# Remodelling an antibody Fv against Spiroplasma SepF

An aspartate set between a leucine and a phenylalanine marked the centre of a largely helical site on the cell division inhibitor SepF, from an unclassified Spiroplasma. This site was the target of an antibody Fv. All structures and binding effects described here were computed, and none was measured.

The target sequence, possibly a single domain of the protein, was: MENLETFDIDRINHFIPKEYNDVKNMAVTLKKFKTISINFSDLSSKDKIRVLDFMMGVMYALNGTYNKITKNIYVIEL

The starting Fv was: VH: QVQLQQSGTELMRPGASVKISCKAFGYTFTDHPMNWMKQRPGQGLDWIGYIDPDDGETTNNRKFKGKATLTVDRSSSTAYMELSSLTSEDSAVYYCARGMPDTLIPEYWGQGTLVTVSA VL: DIVLTQSPTYLAVSLGQRATISCRASESVTFLGVIFLHWYQQKPGQPPKLLIYRGSILASGIPARFSGSGSRTDFTLTINPVETDDVATYYCQQHKDGPFTFGSGTKLEIK

A model of the two together, with the target as the first chain:
Amino acid sequence: MENLETFDIDRINHFIPKEYNDVKNMAVTLKKFKTISINFSDLSSKDKIRVLDFMMGVMYALNGTYNKITKNIYVIEL
Amino acid sequence: QVQLQQSGTELMRPGASVKISCKAFGYTFTDHPMNWMKQRPGQGLDWIGYIDPDDGETTNNRKFKGKATLTVDRSSSTAYMELSSLTSEDSAVYYCARGMPDTLIPEYWGQGTLVTVSA
Amino acid sequence: DIVLTQSPTYLAVSLGQRATISCRASESVTFLGVIFLHWYQQKPGQPPKLLIYRGSILASGIPARFSGSGSRTDFTLTINPVETDDVATYYCQQHKDGPFTFGSGTKLEIK
Repeated sequence: MENLETFDIDRINHFIPKEYNDVKNMAVTLKKFKTISINFSDLSSKDKIRVLDFMMGVMYALNGTYNKITKNIYVIEL
Repeated sequence: QVQLQQSGTELMRPGASVKISCKAFGYTFTDHPMNWMKQRPGQGLDWIGYIDPDDGETTNNRKFKGKATLTVDRSSSTAYMELSSLTSEDSAVYYCARGMPDTLIPEYWGQGTLVTVSA
Repeated sequence: DIVLTQSPTYLAVSLGQRATISCRASESVTFLGVIFLHWYQQKPGQPPKLLIYRGSILASGIPARFSGSGSRTDFTLTINPVETDDVATYYCQQHKDGPFTFGSGTKLEIK
């Protein structure tokens, strides 16, 4: 029997997206594991803004929160 | 408190250029994209584009390519829009608007700048 | 470009009654469960003011008598009850992809 809270807390899936289309896998992973971290450093400014905007929309839809750790590193929790 | 203060009314001749300013207060200017919109009387709102103040990169509506140029001055926390080759179709109120935190959704709008291009 | 069609163009409502404003998008403004449709109020002589974002979320300071619903292509702004302060033009707006676009507007009046 898995404890989802313990599983999420002990394991943070970290993403370094390379293109906008990576949002699909990030959204699925956030829904499943309840926590992700995202490093935006490999995206162009335009793609970073769009990816961040989309992930904020996912966070809202799933009633989550987020923390901006650095300019390029965000953690989203459900 | 977040506030956007735009430059004043411009009376312009056809063929001239005008540069509208939007000075930002109450937040970290480089953390939020700045949108620009056009509103002609009785004709709703058109989105012109946005600029990322951190690096000056823009995303523009193709409708305004060659017409509107977006820039920023980070040291004064001011966004600018320059309109070139003015015609009567450019007569409108122009707004700047800051996005919500970490999104592109326009939330805080400047008071607007009226540009009138005489015949 | 995504065209947003609002109806009605003009709406007259008695004080205390319900006002319903529709926005239809020419293609979906919902992607992977994320809604990209927002509502603004513009009073005469003022800039637009954000009322509702992402379909249904009240913006800061907006009274609960405003509500939004819908998904994909069909969205509704509801004002219930209508008050005198609500005389304004209402716009829907999408930012799913560029160019971002606005609806043509709905002017609300008190009859």

Antibody residues carry the prefix H: or L: for the heavy or light chain and are numbered sequentially along each chain. Unprefixed residues belong to SepF.

In the starting model, the central aspartate, Asp53, was held by H:Leu104, L:Arg54 and L:His95. CDR-L1 surrounded its neighbour Phe54, CDR-H2 faced Ser45, Lys46 and Ile49, and H:Asp102 reached the strand residues Tyr66 and Tyr74. In each round, a script mutated the current lead, meaning the best design up to that point.

## Round 1: L:p.Val34Trp

L:p.Val34Trp, in CDR-L1, came out far behind the starting design in the prediction. The valine had nestled against Phe54, Gly57 and Val58, whereas the variant could not be placed reliably on the target. Because Gly57 has no side chain, a small group can approach the helix closely here, and an indole was probably too bulky.

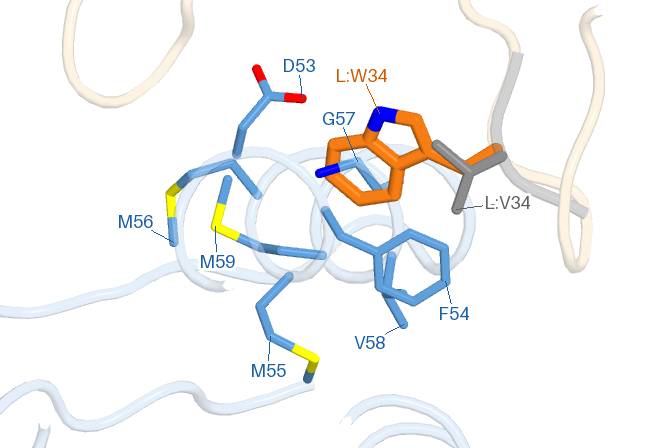
L:p.Val34Trp laid onto the earlier pose near Phe54, Gly57 and Val58, with the old side chain gray, the new one orange and target residues blue. In every panel, a dashed line is a polar contact in that particular model; some don't hold up in repeat predictions, and the text doesn't count them.

## Round 2: H:p.Leu104Ser

The predicted effect of H:p.Leu104Ser, in CDR-H3, was strongly negative. The leucine had rested against Ile49 while its backbone hydrogen-bonded to Asp53. With serine, no dependable binding mode emerged, plausibly because so short and polar a side chain could not cover Ile49.

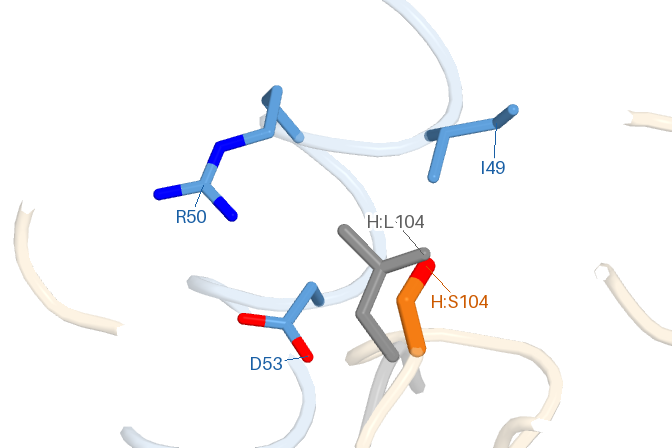
H:p.Leu104Ser superimposed on the earlier pose, with Ile49, Arg50 and Asp53.

## Round 3: H:p.Leu104Phe

H:p.Leu104Phe also scored far below the current lead, and its modelled placement was again uncertain. Hydrophobicity alone therefore seemed insufficient, since a broad, rigid ring may not have fitted leucine's space beside Ile49. The starting design remained the lead.

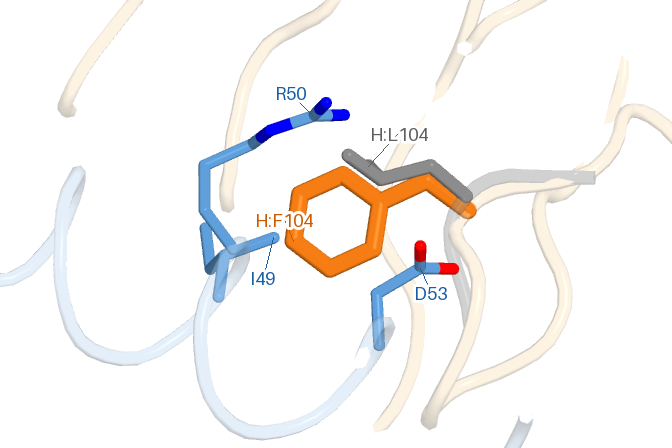
H:p.Leu104Phe superimposed on the earlier pose, beside Ile49, Arg50 and Asp53.

## Round 4: H:p.Pro101Gln

Predicted affinity rose with H:p.Pro101Gln, and the variant became the current lead. This CDR-H3 proline had only grazed Tyr66, but the glutamine formed a hydrogen bond with Tyr60. Its longer, polar side chain suited a tyrosine partner, although freeing the backbone from the proline ring may also have contributed.

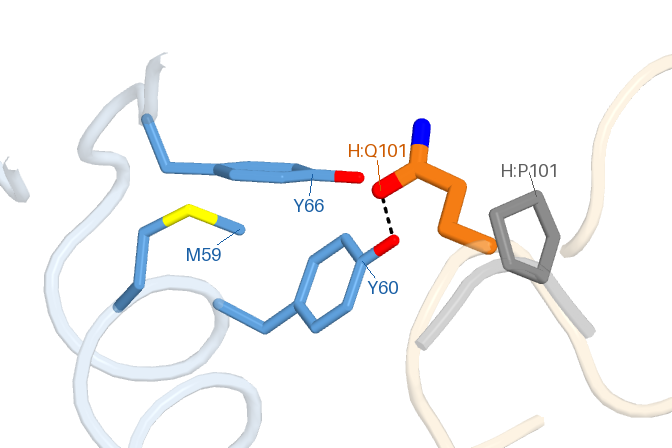
H:p.Pro101Gln with Met59, Tyr60 and Tyr66.

## Round 5: H:p.Pro106Leu/L:p.Gly33Asp

The pair H:p.Pro106Leu/L:p.Gly33Asp came out ahead in the prediction, and both mutations were carried forward. Neither original residue had touched SepF consistently, nor did the new CDR-H3 leucine. In CDR-L1, L:Asp33 formed a salt bridge with Lys31, while L:Arg54 lost its hydrogen bond to the Asp53 backbone. The charge pair offered a plausible explanation, but neither mutation was tested alone.

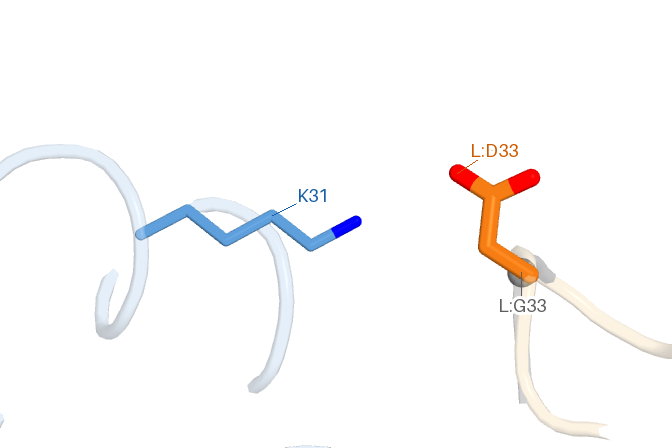
L:p.Gly33Asp with Lys31.

## Round 6: L:p.Phe100His

L:p.Phe100His, in CDR-L3, was predicted to be harmless but no better, and was not kept. The phenylalanine had lain against Arg50, whereas histidine made no lasting contact. L:Asp97 gained a salt bridge to the same arginine, perhaps offsetting the lost packing.

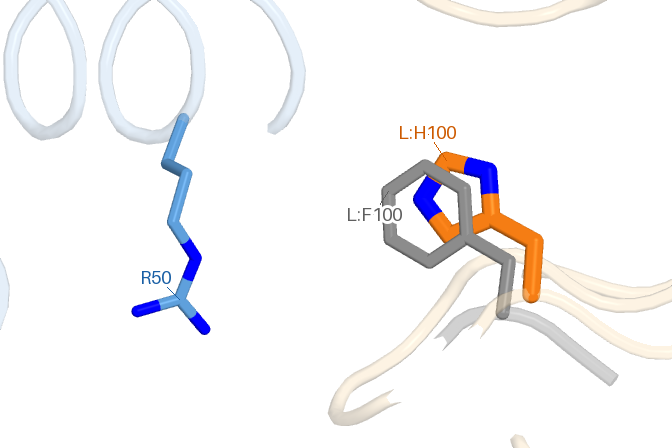
L:p.Phe100His with Arg50.

## Round 7: L:p.Phe31Leu

L:p.Phe31Leu, in CDR-L1, scored level with the current lead and was set aside. Phenylalanine had touched both Tyr20 and Phe54, while leucine reached only Phe54. An aliphatic group apparently served as well as a ring, and the Tyr20 contact seemed to add little.

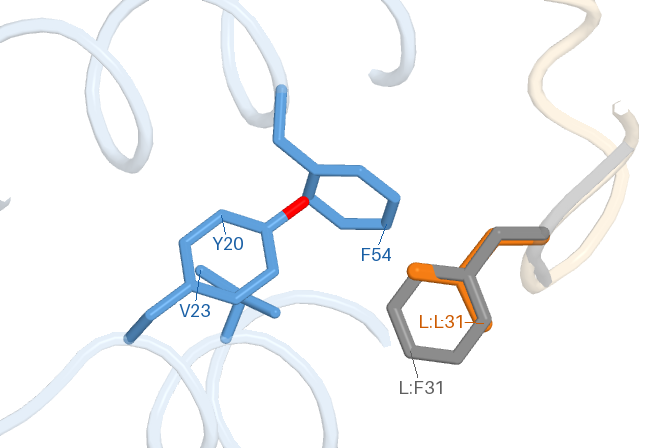
L:p.Phe31Leu with Tyr20, Val23 and Phe54.

## Round 8: H:p.Asp31Ser

Predicted affinity hardly moved with H:p.Asp31Ser, in CDR-H1, so the aspartate stayed. Its salt bridge with Lys68 had given way to a glancing contact in the variant. Charge pairs exposed to water often contribute little, which may have been the case here.

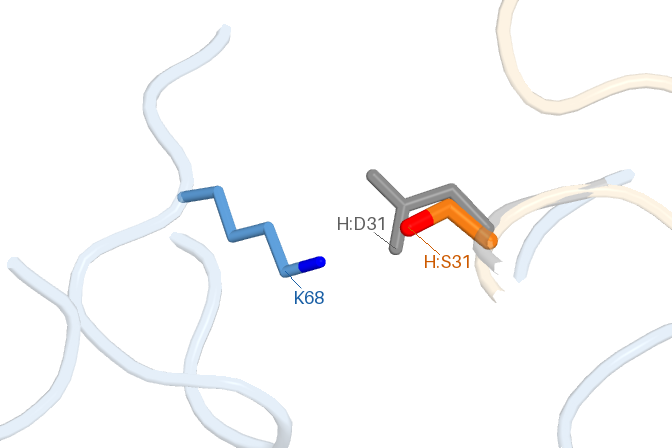
H:p.Asp31Ser with Lys68.

## Round 9: H:p.Thr103Pro/L:p.Phe100Leu

H:p.Thr103Pro/L:p.Phe100Leu was predicted to be very harmful and was discarded. The CDR-H3 threonine had contacted Met56 and the CDR-L3 phenylalanine Arg50, but the double mutant yielded no trustworthy complex. Since histidine had been tolerated at L:100, suspicion fell on the proline, which could have distorted the loop between H:Asp102 and H:Leu104. The two effects could not be separated, however.

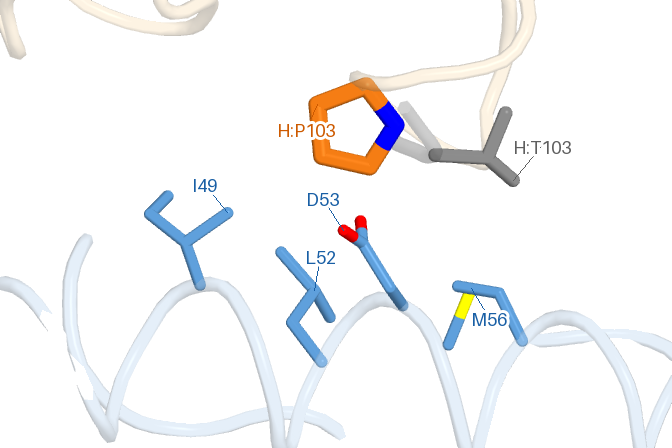
H:p.Thr103Pro with Ile49, Leu52, Asp53 and Met56.

## Round 10: H:p.Asp52Leu

The predicted effect of H:p.Asp52Leu, in CDR-H2, was neutral, and the lead was unchanged. Aspartate had hydrogen-bonded to Ser45 and touched Ile49. Leucine instead lay across Ser45, Lys46 and Ile49, while H:Tyr50 lost contact with Ile49. The broader packing appeared to balance these losses.

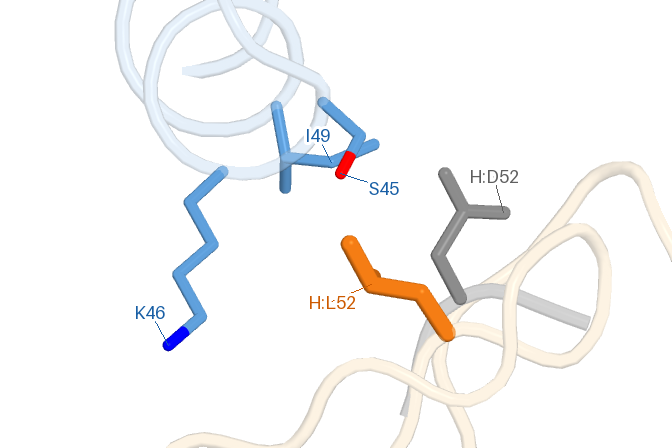
H:p.Asp52Leu with Ser45, Lys46 and Ile49.

## Round 11: H:p.Leu104Pro

H:p.Leu104Pro came out behind in the prediction and was rejected. In the current lead, leucine touched Ile49 and Arg50 and bonded to Asp53 through its backbone. Proline, which has no amide hydrogen to donate, merely rested against Asp53.

H:Thr103 gained a hydrogen bond to Asp53, and L:Arg54 gained both a salt bridge with it and a bond to its backbone. However, H:Asp52 left Ile49, H:Thr103 left Met56, and the bridge from L:Asp33 to Lys31 broke. The new polar contacts apparently could not repay these losses.

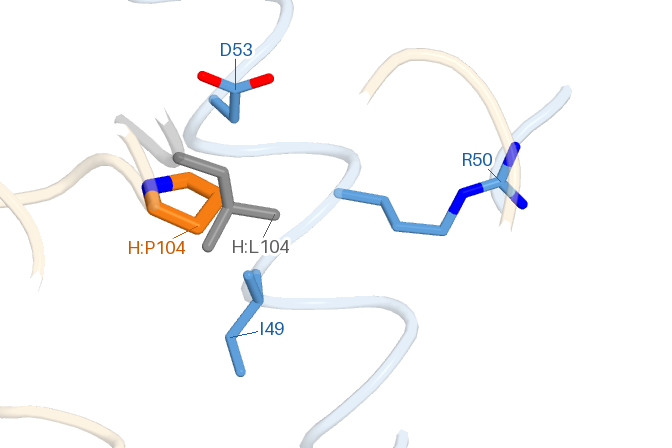
H:p.Leu104Pro with Ile49, Arg50 and Asp53.

## Round 12: H:p.Gly99Thr

H:p.Gly99Thr, at the base of CDR-H3, was predicted to be helpful and gave a new lead. Neither residue touched SepF persistently. Elsewhere, L:Arg54 gained a salt bridge and a hydrogen bond to the backbone of Asp53, while H:Asp31 lost Lys68 and H:Tyr50 lost Ile49. Threonine may have steadied the loop, but the contacts did not establish a cause.

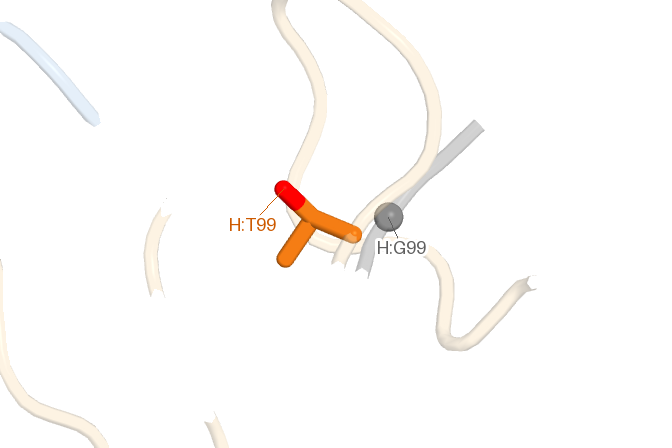
H:p.Gly99Thr, with no target residue near enough to be drawn.

## Round 13: H:p.Asp52Ile

H:p.Asp52Ile scored above the current lead and replaced it. The aspartate's hydrogen bond to Ser45 and contact with Ile49 were exchanged for packing against Ser45 and Lys46. H:Glu57 also settled against Lys46, while H:Pro33 lost Ile49. As leucine had been neutral here, isoleucine's branching close to the backbone may have mattered more than hydrophobicity, although the two were tested in different leads.

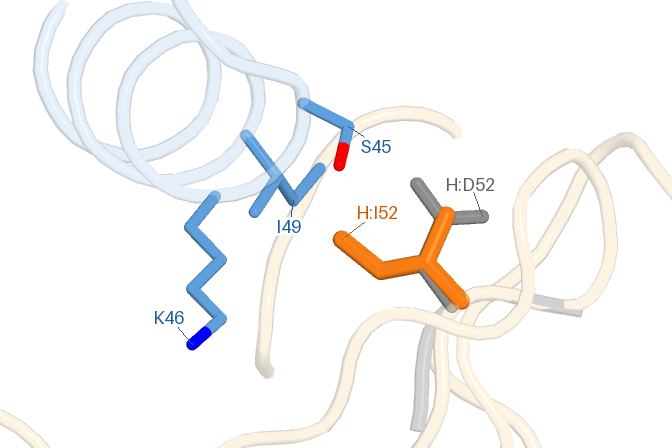
H:p.Asp52Ile with Ser45, Lys46 and Ile49.

## Round 14: H:p.Leu104Asn

Predicted affinity fell with H:p.Leu104Asn, and leucine was retained. Asparagine preserved the backbone hydrogen bond to Asp53 but lost the packing against Ile49 and Asp53, although H:Pro33 and H:Ile52 now touched Ile49. Together with serine, phenylalanine and proline, this suggested that the position needed both leucine's shape and its nonpolar surface.

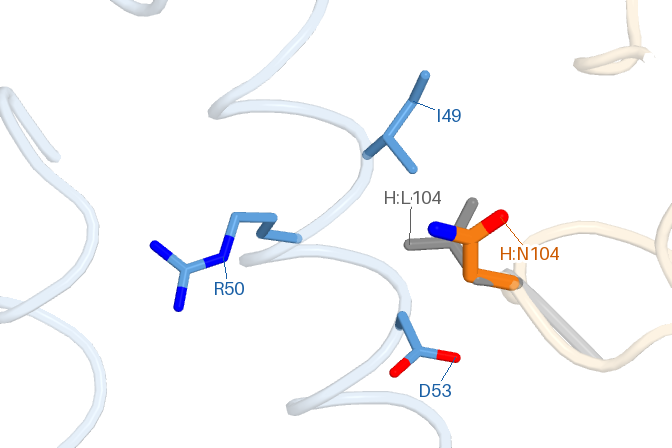
H:p.Leu104Asn with Ile49, Arg50 and Asp53.

## Round 15: H:p.Asp54Glu

H:p.Asp54Glu, in CDR-H2, came out even in the prediction and was not adopted. Both acids formed a salt bridge with Lys71, whose flexible side chain and loop location probably accommodated the extra length. L:Phe36 lost contact with Phe54, at no evident net cost.

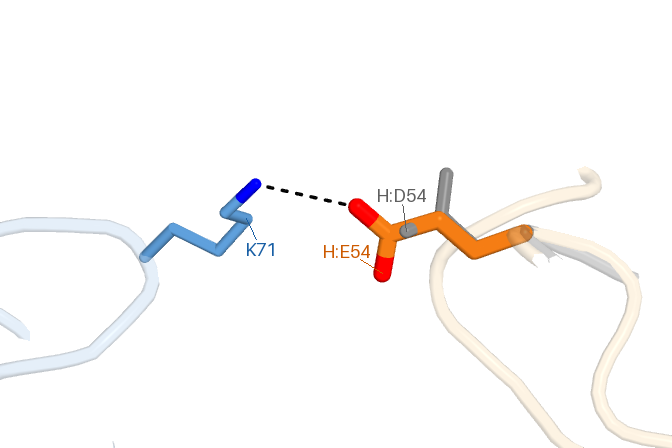
H:p.Asp54Glu with Lys71.

## The resulting design

The best design was that of round 13, which carried H:p.Asp52Ile/H:p.Gly99Thr/H:p.Pro101Gln/H:p.Pro106Leu/L:p.Gly33Asp. It scored far above the starting Fv, and its interface was predicted with confidence.

Its sequence was: VH: QVQLQQSGTELMRPGASVKISCKAFGYTFTDHPMNWMKQRPGQGLDWIGYIIPDDGETTNNRKFKGKATLTVDRSSSTAYMELSSLTSEDSAVYYCARTMQDTLILEYWGQGTLVTVSA VL: DIVLTQSPTYLAVSLGQRATISCRASESVTFLDVIFLHWYQQKPGQPPKLLIYRGSILASGIPARFSGSGSRTDFTLTINPVETDDVATYYCQQHKDGPFTFGSGTKLEIK

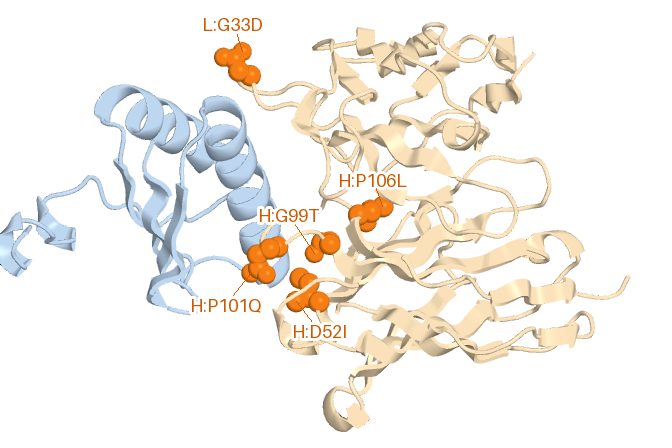
The whole final complex, with SepF pale blue, the Fv pale orange and the side chains that differ from the start as orange spheres.

## What the predictions favored on SepF

The predictions favored a close fit along the helical surface from Ile49 to Val58. At its centre, H:Leu104 covered Ile49 and joined L:Arg54 and L:His95 in holding Asp53. The Phe54 patch suited nonpolar groups, with a compact valine at L:34, either phenylalanine or leucine at L:31, and support from L:Leu32 and L:Phe36. H:Thr103 covered Met56, and H:Asp102, which was never varied, hydrogen-bonded to Tyr66 and Tyr74.

Around this core, the models favored isoleucine at H:52 against Ser45 and Lys46. Acids at L:33, H:57 and H:54 faced Lys31, Lys46 and Lys71, whereas the bridge to Lys68 appeared dispensable. Within CDR-H3, threonine at H:99 and glutamine at H:101 were preferred, although the glutamine's bond to Tyr60 was not among the final contacts. L:Tyr53 and L:Ile57 lay against that tyrosine in the final model.

The predictions argued against tryptophan at L:34, against every replacement tried for H:Leu104, and against combining proline at H:103 with leucine at L:100.